The binder covers a broad surface of Mycoplasma ribosome-binding factor A: exposed strands, a hydrophobic loop beside them, and flanking helices that mix charged and nonpolar side chains. It is a 72-residue minibinder with three helices. Nothing here has been tested at the bench, so all structures and effects on binding are computed predictions.

Target sequence: MVNIKTQKRKESLLLRELNLILQREIKSEILKSVSVVETRLSADNSHVKIFYQFIPIPEDLTIQSIEEELENKLKEIRMILASKLDWRTVPELTFVYDTSLDRANQIDKILKEDKNK

Starting binder: SPIYERLLEKLKEAFEELMEVVEKLPGDPALKELAERFEKALKYIIKNRSSAEAIVTVYRMIRIDTETFRNQ

Each step mutates the incumbent, meaning the best design so far, and is compared with it.

## Step 1: A54→V

Binder A54, in helix 3, has no consistent contact with the target. With valine there, the design ranks far higher. V54 rests against target P56 and I57, so the added methyl groups probably fill a gap beside the hydrophobic loop. This design becomes the incumbent.

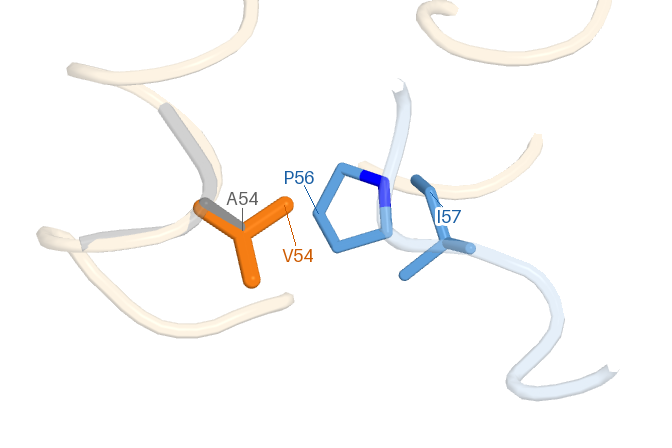
A54→V beside target P56 and I57, with the old side chain gray, the new one orange and target residues blue. These views use one predicted model apiece and draw its polar contacts as dashes; the text counts only contacts that most of the models share.

## Step 2: M61→Q

Binder M61 reaches from helix 3 across target S35, Q53, F54 and I55. Glutamine is predicted to destabilize the complex severely. It adds a hydrogen bond to the target's F54 backbone but loses I55, and binder V54 parts from the loop. The polar bond apparently cannot repay the lost hydrophobic packing, so methionine stays.

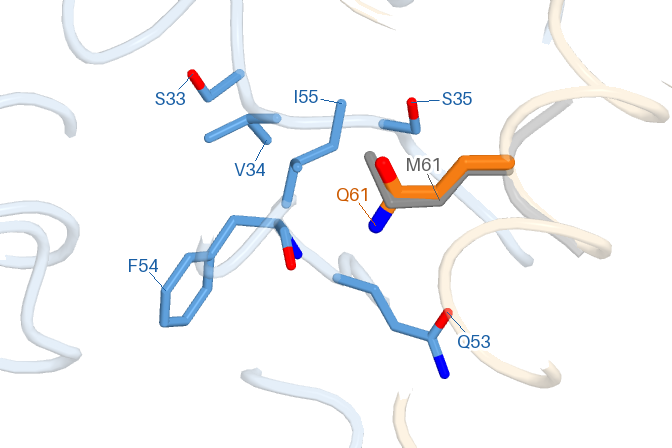
M61→Q with target S33, V34, S35, Q53, F54 and I55.

## Step 3: I45→P

In helix 2, binder I45 leans on target I57. The proline variant ranks far lower. No reliable binding arrangement emerges, leaving no new contacts to interpret. Proline lacks a backbone amide hydrogen and probably disrupts the helix.

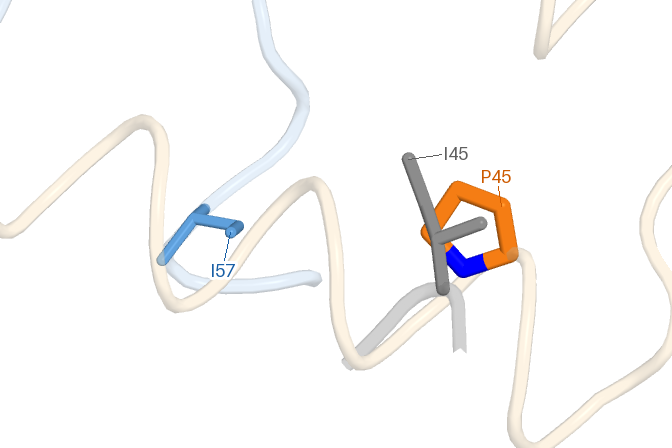
I45→P next to target I57.

## Step 4: I45→L

Leucine now replaces the same binder isoleucine against target I57. This also ranks far worse, and L45 only grazes that target residue. Since the side chains are isomers, shape is the likely issue: isoleucine's branching seems to put carbon where the loop can meet it.

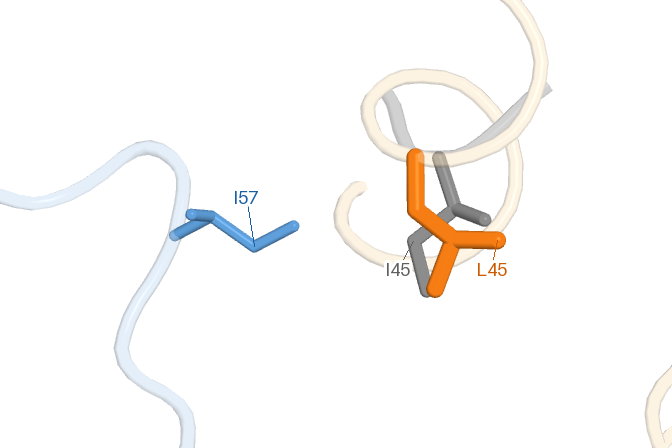
I45→L next to target I57.

## Step 5: V56→L

Binder V56, in helix 3, meets Q106, I107 and I110 on a target helix. Leucine leaves the ranking about level and is not carried forward. L56 keeps target Q106 and I107 but loses I110, while binder Y59 and R63 lose their hydrogen bond and salt bridge to target E113. This region seems to tolerate some rearrangement.

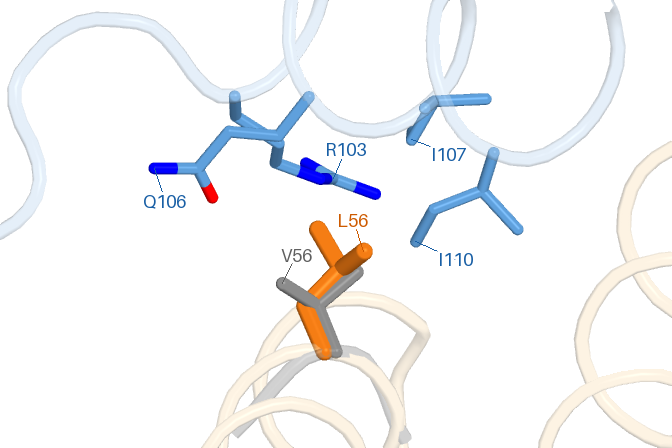
V56→L with target R103, Q106, I107 and I110.

## Step 6: A41→L

From helix 2, binder A41 lightly brushes target I55 and I57. Leucine ranks far lower, and the binder can no longer be placed with confidence. The space between helix and loop is plausibly too tight for a large side chain.

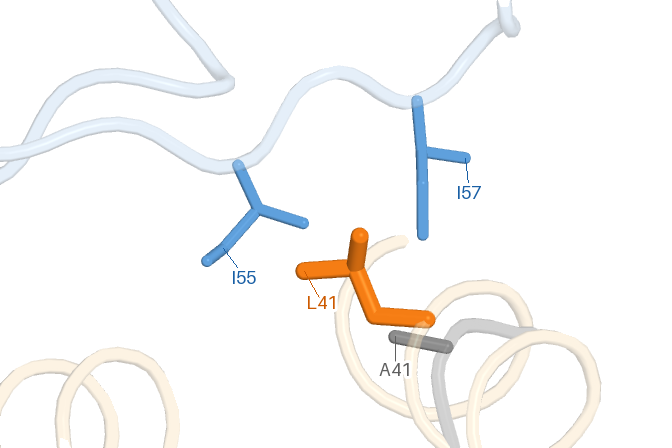
A41→L facing target I55 and I57.

## Step 7: A30→Y

Binder A30, early in helix 2, sits against target Q23 and R24. Tyrosine is predicted to destabilize the complex greatly. It touches the same residues, and binder E33 gains a salt bridge to target K32, so the contacts do not explain the drop. The ring may be too bulky here.

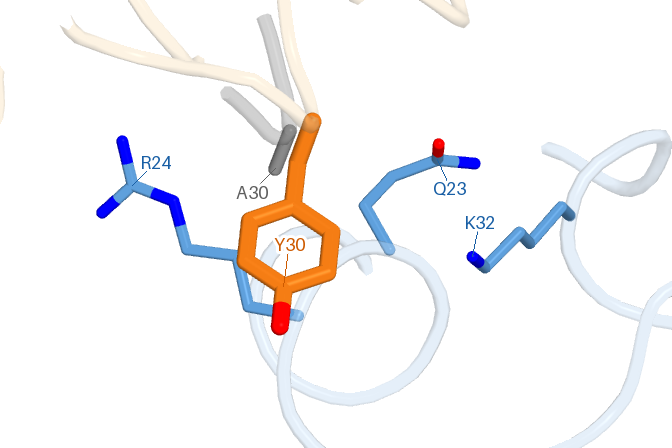
A30→Y with target Q23, R24 and K32.

## Step 8: K43→N

Binder K43, in helix 2, makes no lasting contact with the target. The asparagine variant ranks worse. N43 has no steady partner either, though binder V56 loses target Q106. Asparagine's lower helix propensity could be an indirect cause.

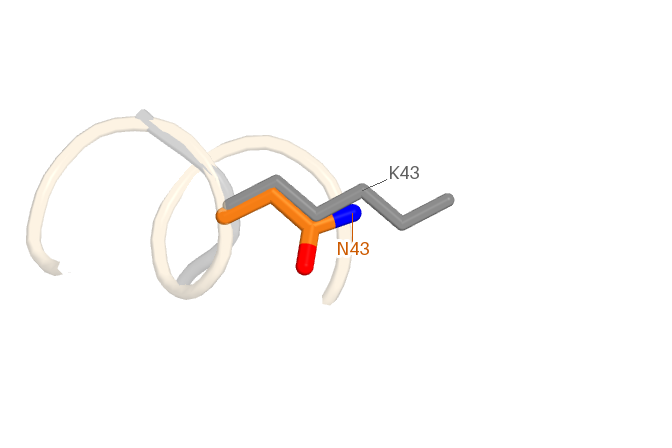
K43→N, with no target residue near enough to draw.

## Step 9: A41→G

This mutation removes the methyl group with which binder A41 skims target I55 and I57. The design ranks far lower. G41 retains only a faint contact with target I57, binder Y44 loses target P58, and binder V54 loses target P56 and I57. Glycine may loosen the helix and leave a void. Taken with step 6, this suggests a position suited to something small and helix-forming.

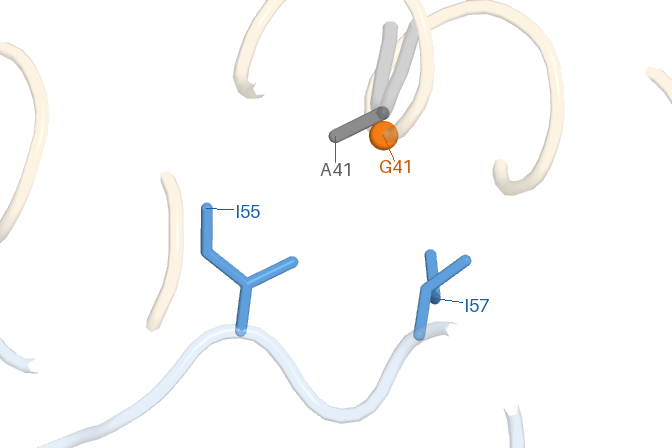
A41→G facing target I55 and I57.

## Step 10: I64→M

Binder I64, in helix 3, covers V37 on a target strand. Methionine ranks far worse. It keeps that contact and reaches target L15 too, while binder E33 pairs with target K32 but approaches the like-charged target E29. The contacts give no clear explanation, though fixing flexible methionine in place may cost more than its reach returns.

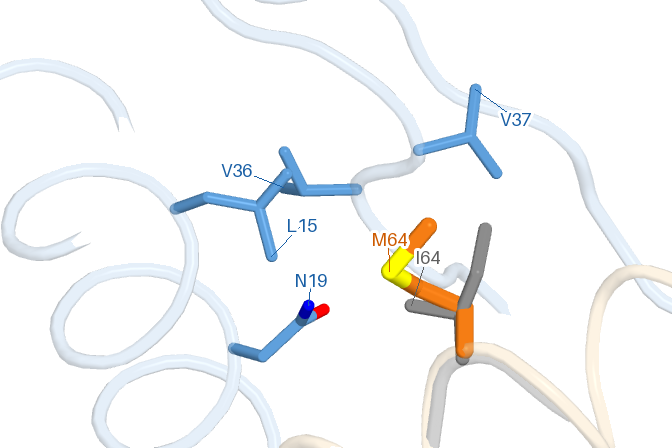
I64→M with target L15, N19, V36 and V37.

## Step 11: R37→Y

Binder R37, in helix 2, lies along target K32 and hydrogen bonds to its backbone and to target Q23. Swapping in tyrosine is predicted to destabilize the complex sharply, and the binder's placement becomes uncertain. A rigid, neutral ring probably cannot reproduce arginine's reach, charge and hydrogen bonding.

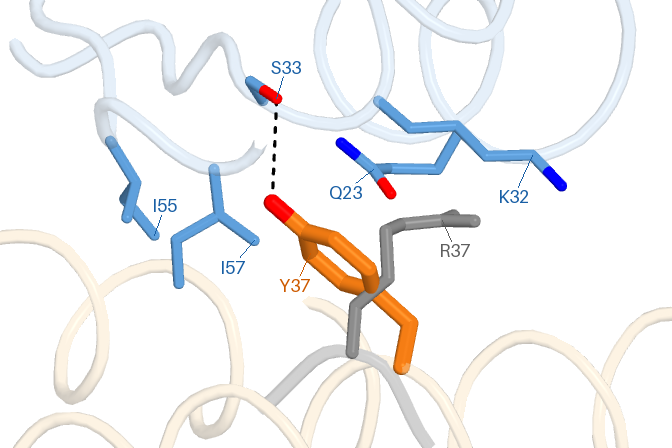
R37→Y with target Q23, K32, S33, I55 and I57.

## Step 12: T57→L

In helix 3, binder T57 touches target Q53. With leucine, the design ranks far lower. L57 keeps that contact and adds target P56, but binder V54 loses target P56 and I57, and binder V56 loses target Q106. The larger side chain may wedge the loop away from the valine added in step 1.

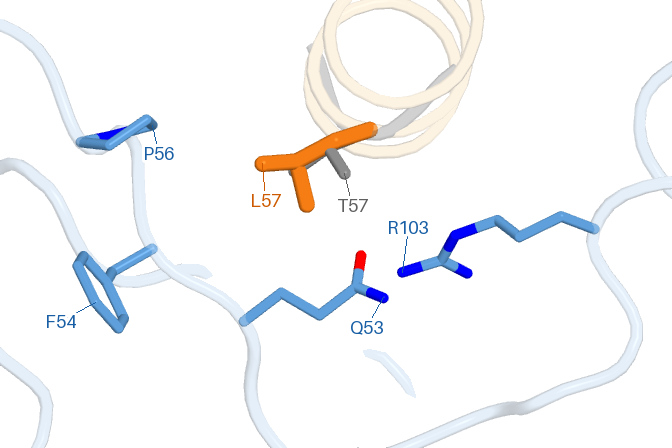
T57→L with target Q53, F54, P56 and R103.

## Step 13: D65→Q

Binder D65, in helix 3, hydrogen bonds to target S35. Glutamine ranks better and joins V54 in the new incumbent. Q65 keeps that bond while also touching and hydrogen bonding to target N19. Its longer, neutral side chain can both donate and accept, which likely helps it bridge strand and helix. Elsewhere, binder L34 meets target Q23, and binder E33 settles against target K32, near the like-charged target E29.

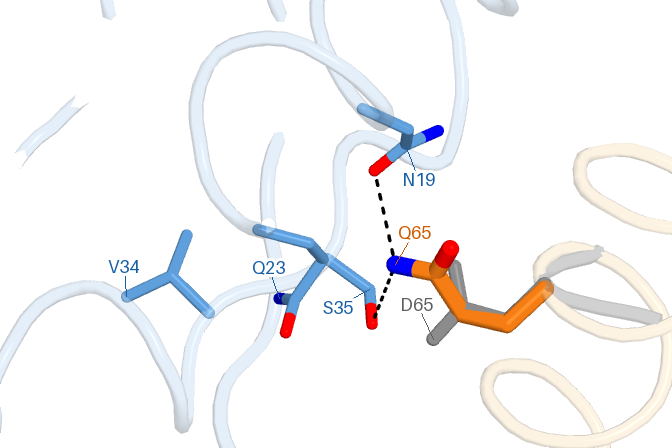
D65→Q with target N19, Q23, V34 and S35.

## Step 14: S50→F

Binder S50, in the loop before helix 3, hardly reaches target I57. Phenylalanine ranks about the same, so serine stays. The ring does settle onto that isoleucine, but extra packing from this loop appears to add little.

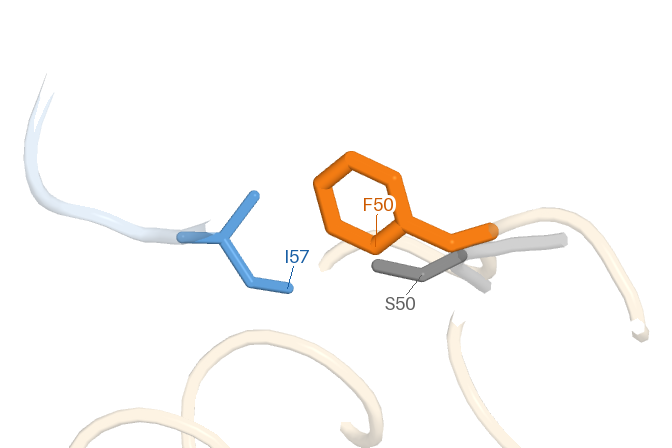
S50→F beside target I57.

## Step 15: A52→M

Near the start of helix 3, binder A52 makes glancing contact with target I107. The ranking is essentially unchanged with methionine, and the incumbent stands. M52 remains just as marginal. Binder V56 gains target I107, binder T57 hydrogen bonds to target R103, and binder Q65 nestles against target S35, while binder K10 loses target L111. These shifts may be minor or cancel out.

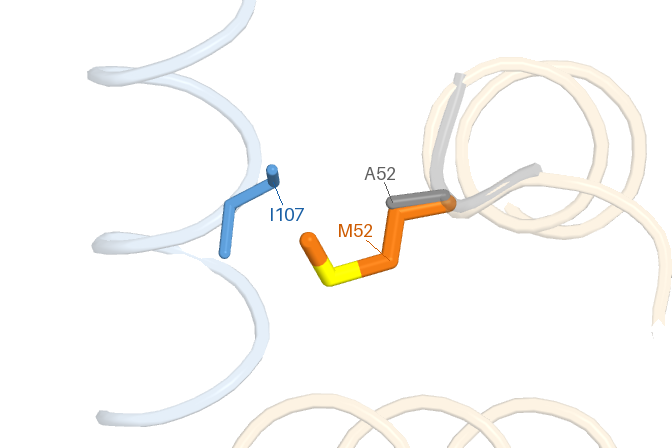
A52→M beside target I107.

## Step 16: N71→E

Binder N71, at the end of helix 3, just brushes target R16. Glutamate ranks about level with the incumbent and is not adopted. E71 lies against that arginine, forming a salt bridge and a hydrogen bond from its own backbone. Competition from water at an exposed helix end probably offsets the gain.

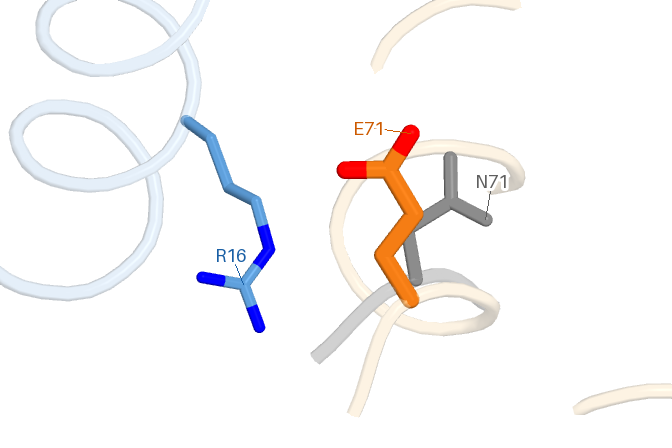
N71→E beside target R16.

## Step 17: F69→A

Binder F69, late in helix 3, covers target L20 and Q23. Alanine is predicted to destabilize the complex substantially. A69 has no persistent target contact, binder A30 loses target Q23, and binder Q65 no longer lies snugly against target N19. The ring likely anchors this end of the interface and steadies its neighbors, and it stays.

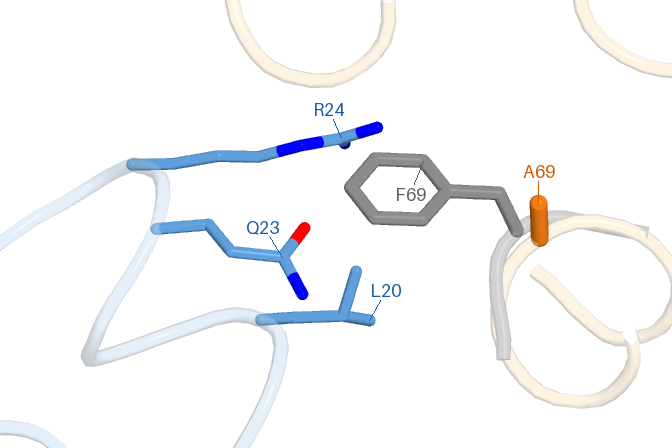
F69→A with target L20, Q23 and R24.

## The resulting design

The best design carries A54→V/D65→Q. It ranks far higher than the start, and its interface is confidently predicted.

Final binder: SPIYERLLEKLKEAFEELMEVVEKLPGDPALKELAERFEKALKYIIKNRSSAEVIVTVYRMIRIQTETFRNQ

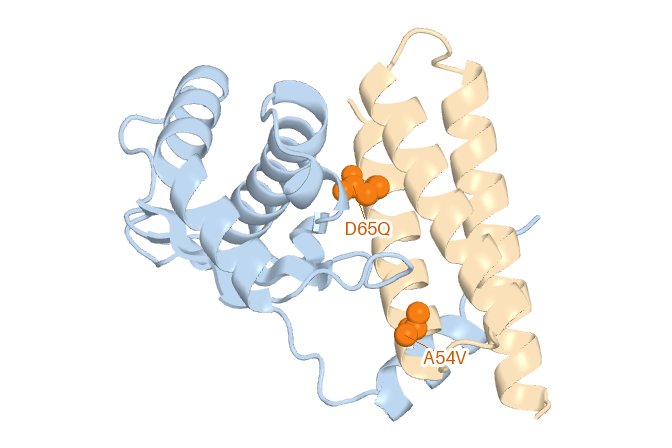
The final complex, with the target pale blue, the binder pale orange and the side chains of A54→V/D65→Q as orange spheres.

The predictions favor a close hydrophobic fit around the target's I55–P58 loop: valine at binder position 54, isoleucine at 45, alanine at 41, a compact threonine at 57 and methionine at 61. Across the neighboring strand and helix, they favor isoleucine at binder position 64, a large ring at 69 over target L20, and a small residue at 30. The preferred polar residues are glutamine at binder position 65, linking target N19 and S35, and arginine at 37, alongside target K32.

Binder positions 50, 52, 56 and 71 tolerate the substitutions tried, without clear benefit. The predictions argue against poor helix formers in helix 2, added bulk at binder positions 30, 41 and 57, and trading hydrophobic packing for a hydrogen bond. They also disfavor new contacts that come at the expense of the fit against the target's loop.